Student: The target is a HAD-IA family hydrolase from Neptunomonas: MTTPTRAAVLFDLDGTLLDSALDFHAIVNALLIEHNRSPVTYDFLKSEVSEGARAMLCHAFALPADNKLIEALLVELLARYETQVCDHAMMFPGMDELLLHLEAAGIPWGIVTNKPRRFSETILHKLALHSRCSVLVCPEDVTHTKPDPESLYLACRLTHTCTTSSIYIGDHLRDIDAGNRANMFTIGALYGYIRANENTATWNADHYVTDVEQIWPVIREQTGLNLCT

The starting minibinder, 76 residues long, is: MIKNIKEFLKELYEEVAKTGSPKEGQMETLRELLKEGKNKEELLELVESLADFIFFGDIEALEKAKEILKKIIEKN

The two are predicted to dock like this:
Amino acid sequence: MTTPTRAAVLFDLDGTLLDSALDFHAIVNALLIEHNRSPVTYDFLKSEVSEGARAMLCHAFALPADNKLIEALLVELLARYETQVCDHAMMFPGMDELLLHLEAAGIPWGIVTNKPRRFSETILHKLALHSRCSVLVCPEDVTHTKPDPESLYLACRLTHTCTTSSIYIGDHLRDIDAGNRANMFTIGALYGYIRANENTATWNADHYVTDVEQIWPVIREQTGLNLCT
Amino acid sequence: MIKNIKEFLKELYEEVAKTGSPKEGQMETLRELLKEGKNKEELLELVESLADFIFFGDIEALEKAKEILKKIIEKN
């Protein structure tokens, strides 16, 4: 007679649980309007999120990276960031339903992120997730950030769960690499901030999803298999 | 003078890393430094790295910003 192993479901924050680039989009549109240019849609800007702030400005303004206006806009981005912390960011569509499924099934869920604790805690409070989240692991909690598996080991220790029975979900190679090195089941979130030329097949995730609604069936199957031991 | 520039950049980095925000007046001073042209390329790299940290919590970008700051300090 063996006790069933207990699993956690762990998420990266930005680009996986949270559509955080919505905050950036709002600031970029304000800058476009101030420079007598038309605002852009979020979908237009989203394609460059994985390339960083300069790439997003160049894309939005249709200007080269060495243009003097882009240089000035980078300075303005730094000056205006107060509106970025979850003023517009929200969970990806379907994510709250997924979290409710996990909670109803008694599966602890948590966040393992390279985002500093101060910002991550602000986001959890603004989204009313603080009391629902079983664990938040930030860079300050570990010696080595992802792709090192240290933060995932810590999350499982704090939730009293087994790493080899647990699941990590992320939208970047560093997330999948961290999960694989921790011997976790890994899900690649292809609905996140994926570079246009990224070859995600080379990540070696155990499963890939193109929207949040596809995640719960995978979790149910994986945790049902683990519970049968 | 050089000491004041080094101290200003350290304070800017620390404030952004701690709070995610420059203090009042720091951006004006940064714009003045950029107008002077000394270390302009490194200063723009610092600004870009801090912006990437602020928007995406990119700790690698914050680490890059720290190395850029170190480089500027060593040059002066």

Where do they meet?

Tutor: Mainly the binder's third helix lies against a nonpolar target surface including F24, V75, L78 and Y81, bordered by R54, the N114–P116 loop and R174. All structures and binding outcomes here are computed, not measured.

Student: The start is our first reference. Binder D52 hydrogen-bonds to target A53's backbone, and I59 touches target N114. How would predicted binding shift with D52Y and I59T?

Tutor: It would probably strengthen, making this the reference. Y52 contacts target G52, M56 and V49's backbone, while T59's hydroxyl can hydrogen-bond to N114. Either change could be responsible.

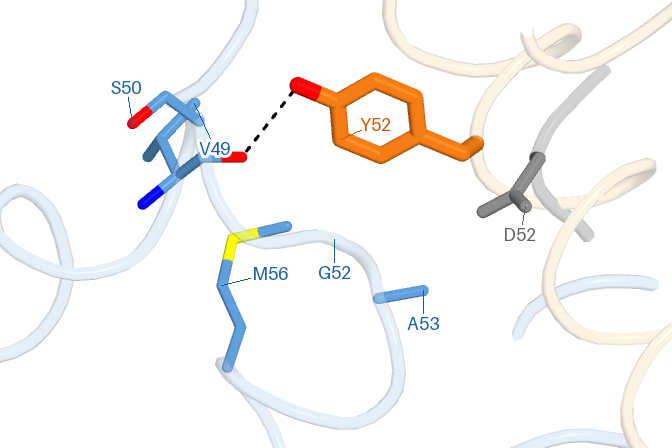
D52Y near target V49, G52 and M56, with old side chains gray, new ones orange and target residues blue. Here and below, any dashes link polar atoms that lie close in one sampled model; the description keeps to bonds found in a majority of the models.

Student: Binder K40 forms a salt bridge with target E71, and D58 with R174 and R195. True or false: K40D with D58I would cost predicted binding.

Tutor: True, a great deal. Neither replacement makes a firm contact, and losing those charge pairs probably explains it.

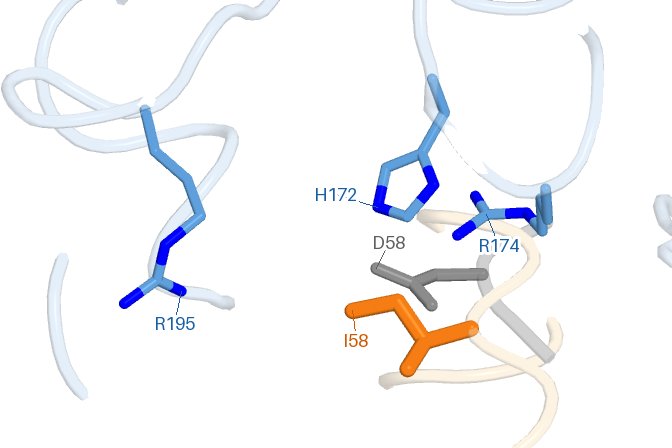
D58I near target H172, R174 and R195.

Student: Binder I54 touches target L78 and Y81, while F56 nestles among F24, V49 and M56. Good or bad in the predictions: I54E with F56I?

Tutor: Very bad. The binder shifts, E54 sits near target E82's like charge, and I56 only grazes the surface. Repulsion and lost nonpolar contact may both contribute.

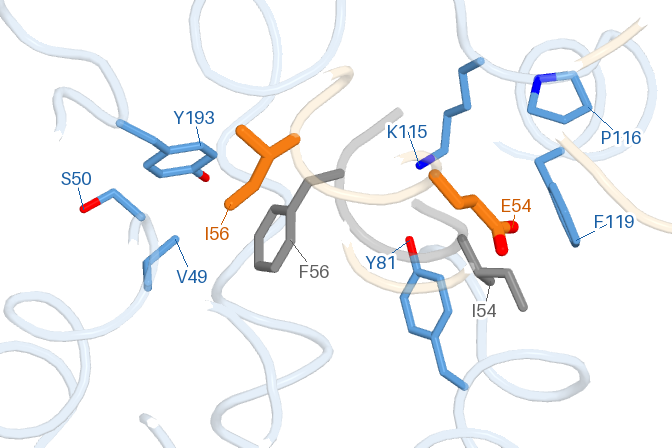
I54E and F56I near target V49, Y81, P116 and F119.

Student: Binder D58 pairs with target R174 and R195, which E60 just brushes. Is predicted binding better after D58G and E60Q, or not?

Tutor: Not. It's far worse, with no reliable placement for the binder. Removing two acids beside arginines is a plausible cause, and glycine may loosen the loop.

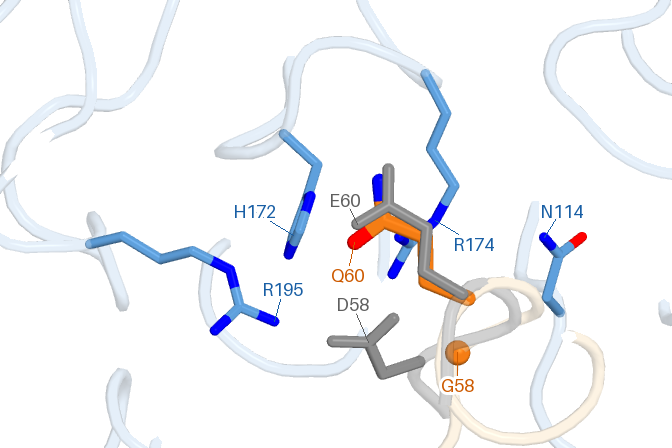
D58G and E60Q laid onto the earlier pose, near target R174 and R195.

Student: Binder S21 hydrogen-bonds to target E82, and P22 touches L78. Summarise the predicted consequence of S21E with P22L.

Tutor: Essentially unaltered binding, so the reference stays. L22 still meets L78, while E21 merely skims target R118. The E82 bond seems dispensable.

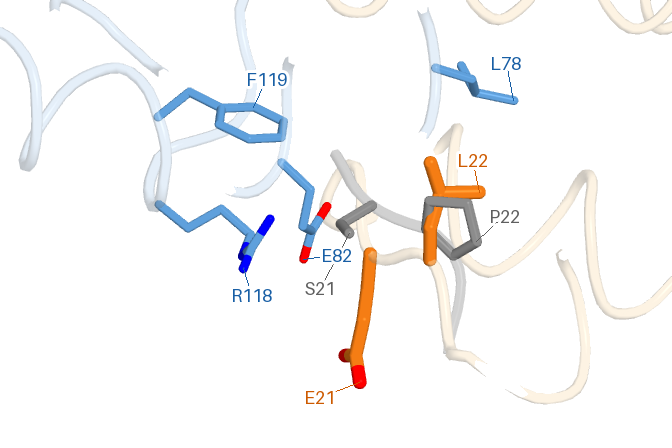
S21E and P22L near target L78, E82 and R118.

Student: Binder R31 touches target V75 and pairs with E76; I54 rests on L78 and Y81. How would predicted binding shift with R31F and I54V?

Tutor: It would probably hardly move, and we keep the reference. F31 covers target V75 and A79, perhaps offsetting the lost salt bridge. V54, still nonpolar, keeps isoleucine's partners and adds F119.

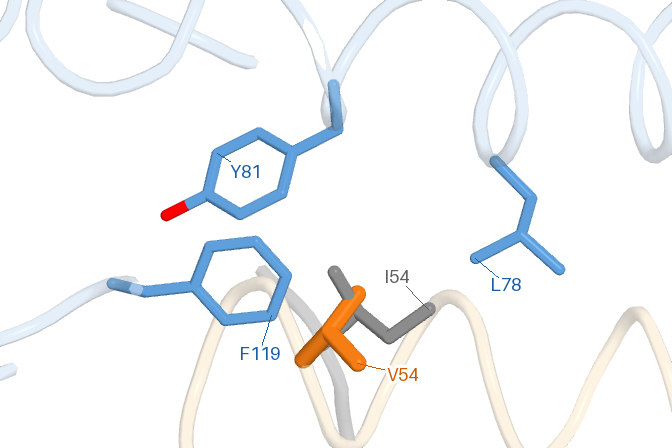
I54V near target L78, Y81 and F119.

Student: Binder L50 grazes target L78, and I54 also has a backbone hydrogen bond to K115. True or false: L50F with I54P would cost predicted binding.

Tutor: True, heavily. The binder moves, and neither new residue holds a contact. Proline lacks a backbone NH and may distort the helix.

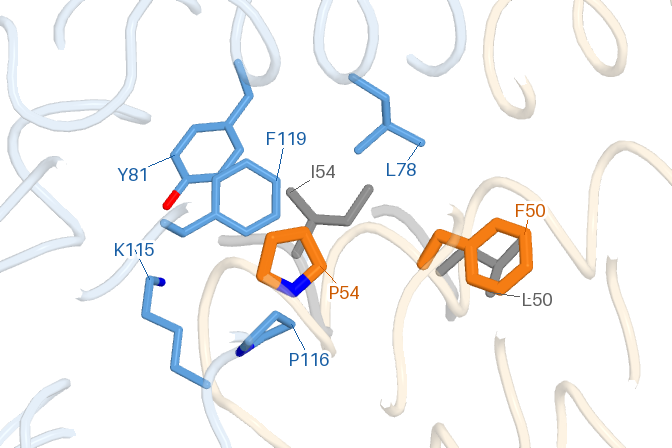
L50F and I54P near target L78, Y81 and K115.

Student: Binder S21 hydrogen-bonds to target E82, and T59 to N114. Good or bad in the predictions: S21D with T59E?

Tutor: Bad, although D21 pairs with target R118 and E59 bonds to N114 and T145. Binder P22 and M27 lose nonpolar contacts, which may outweigh those gains.

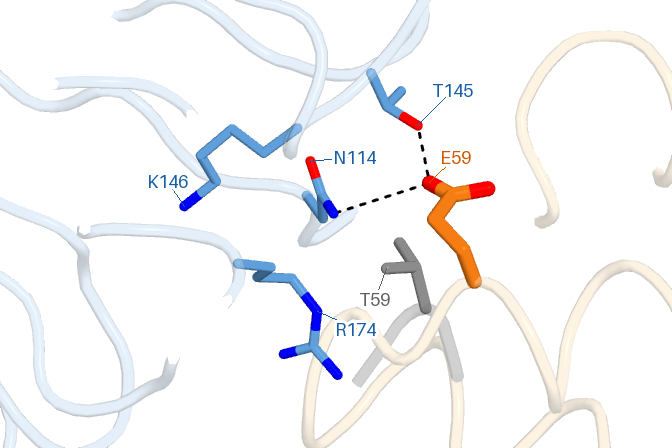
T59E near target N114, T145 and K146.

Student: Binder K40 pairs with target E71, and E48 pairs with R54 while touching L74. Is predicted binding better after K40A and E48L, or not?

Tutor: Not. It's much worse, and no dependable pose emerges. Neither replacement can form a salt bridge, a likely reason.

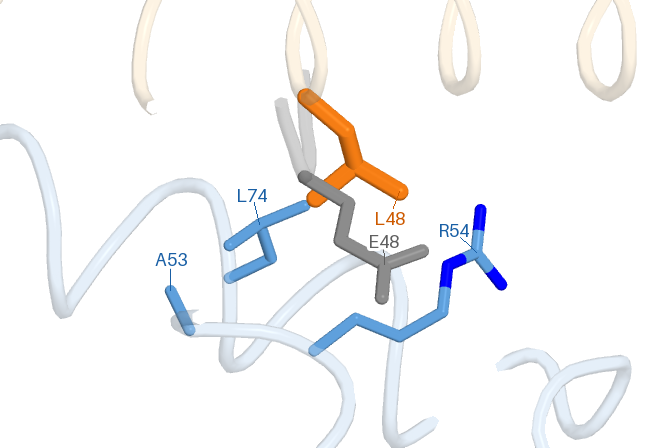
E48L near target A53, R54 and L74.

Student: Binder E45 brushes target R54, and F55 contacts F24, I27, L77 and Y81. Summarise the predicted consequence of E45D with F55I.

Tutor: Reduced binding. D45 gains a salt bridge to R54, but I55 loses I27 and L77, suggesting this pocket prefers the larger ring.

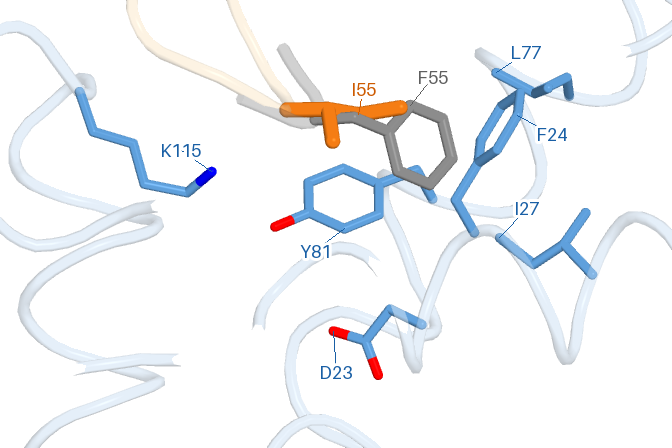
F55I near target F24, I27, L77 and Y81.

Student: Binder G20 lightly meets target P116 and F119, and I54 lies on L78 and Y81. How would predicted binding shift with G20L and I54D?

Tutor: It would likely weaken. In a shifted pose, L20 reaches target P139 and T145. D54 pairs with R118 but leaves L78 and Y81 and nears E82, so an acid again looks poorly suited.

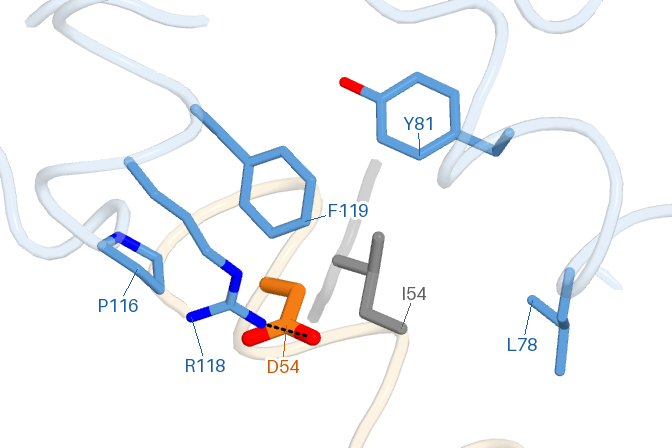
I54D near target L78, Y81 and R118.

Student: Binder E48 pairs with target R54, and F56 sits against F24, V49 and M56. True or false: E48L with F56Y would cost predicted binding.

Tutor: True, severely, leaving no trustworthy pose. A second setback involving E48L points to its salt bridge, though tyrosine's hydroxyl might also fit badly.

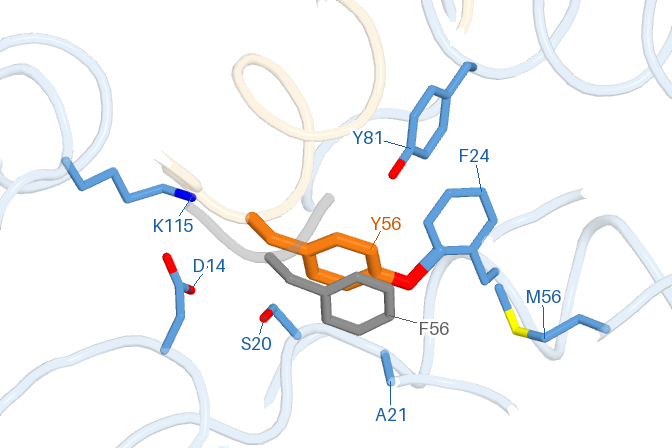
F56Y near target D14, F24 and M56.

Student: Binder S21 bonds to target E82, and E24 has no stable partner. Good or bad in the predictions: S21T with E24K?

Tutor: Very good, and this becomes the reference. The binder shifts, with T21 touching target P116 and F119 and hydrogen-bonding to R118. K24 only skirts E82 and R118. Threonine's methyl may suit that patch, but the changes' shares are unknown.

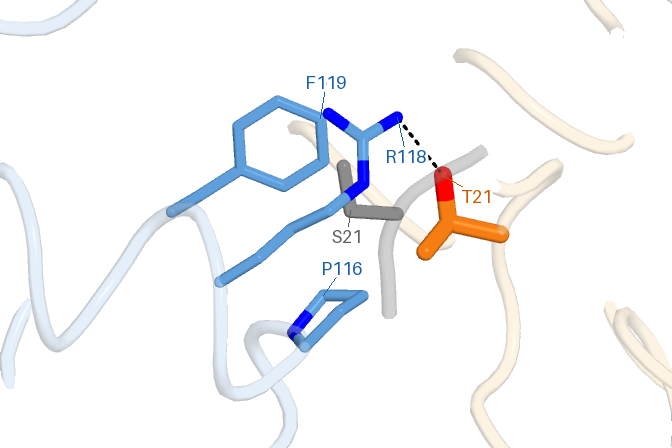
S21T near target P116, R118 and F119, with the old binder laid onto the new pose.

Student: Binder R31 pairs with target E76, and F53 now covers N114, P116 and P139. Is predicted binding better after R31E and F53M, or not?

Tutor: Not. It's far worse. E31 faces E76's negative charge, M53 keeps only P139, and binder G57 and T59 lose hydrogen bonds. Repulsion and the missing ring could both matter.

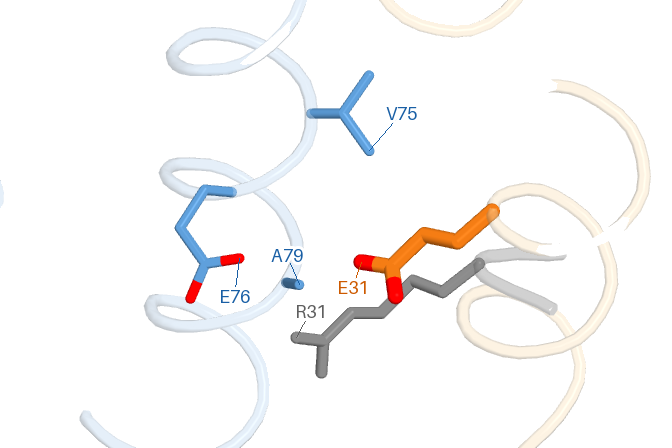
R31E near target V75, E76 and A79.

Student: Binder I5 has no lasting target contact, and Y52 now touches target G52 and A53. Summarise the predicted consequence of I5K with Y52D.

Tutor: Enhanced binding, giving a new reference. The restored D52 hydrogen-bonds to A53's backbone, which may suit this pose better than a ring. K5 makes no steady contact, so any effect from it is unexplained.

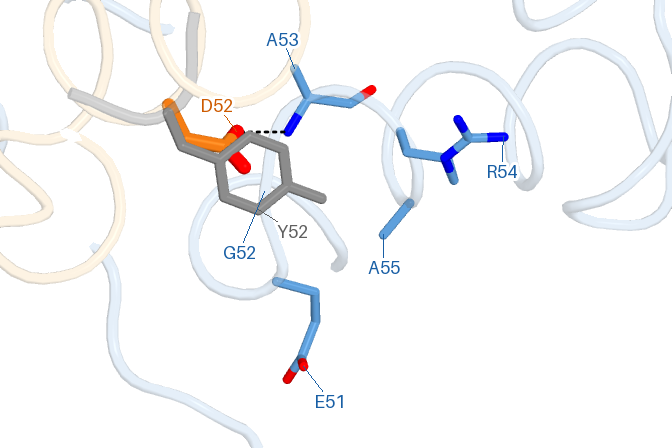
Y52D near target G52, A53 and R54.

Student: Binder A51 touches target L78, and F56 contacts F24, V49, G52 and A53. How would predicted binding shift with A51L and F56I?

Tutor: It would probably stay level, so the reference stands. L51 adds target A53, L74 and L77, perhaps compensating for I56, which keeps only V49 and a backbone bond to R174.

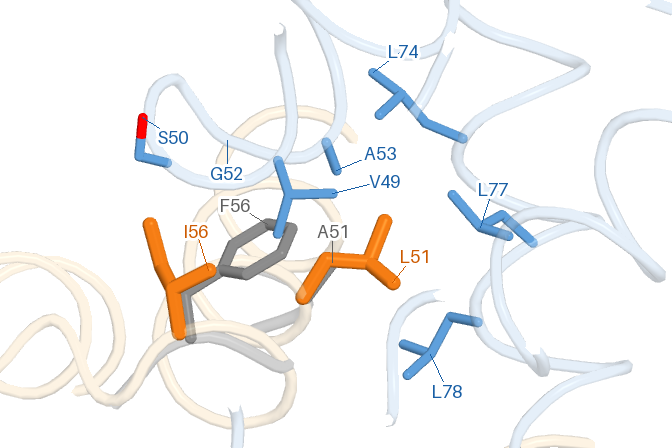
A51L and F56I near target V49, A53, L74, L77 and L78.

Student: Binder T21 contacts target P116, R118 and F119; F53 covers N114, P116 and P139. True or false: T21S with F53E would cost predicted binding.

Tutor: True, by a wide margin. S21 keeps the R118 bond but loses F119, and E53 scarcely reaches the target. A carboxylate probably replaces a ring poorly against prolines.

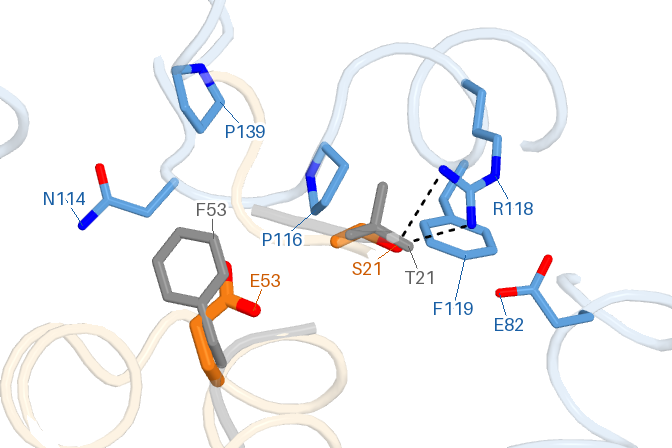
T21S and F53E near target P116, R118, F119 and P139.

Student: Which design comes out best overall?

Tutor: The reference made by I5K and Y52D. It differs from the start by I5K, S21T, E24K and I59T, and is predicted to bind far better: MIKNKKEFLKELYEEVAKTGTPKKGQMETLRELLKEGKNKEELLELVESLADFIFFGDTEALEKAKEILKKIIEKN

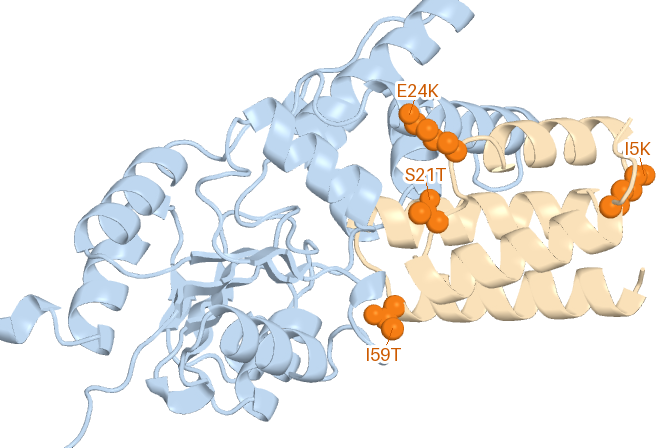
The final complex, target pale blue and binder pale orange, with side chains differing from the start as orange spheres.

Student: So what does this target want from a binder?

Tutor: The predictions favor a nonpolar core: binder F53 against target P116 and P139, isoleucine or valine at 54 beside Y81 and F119, and F55 and F56 around F24. Isoleucine at 56 is tolerated alongside L51.

Around that core, they favor threonines at binder 21 and 59, for target R118 and N114, and D52 for A53's backbone. They also favor keeping binder K40, E48 and D58, whose earlier or final poses pair them with opposite charges.

They disfavor acids at binder 31, 53 and 54, proline at 54, losing the rings at 53 or 55, and removing those charge pairs. Since every design changes two residues, each preference remains an inference.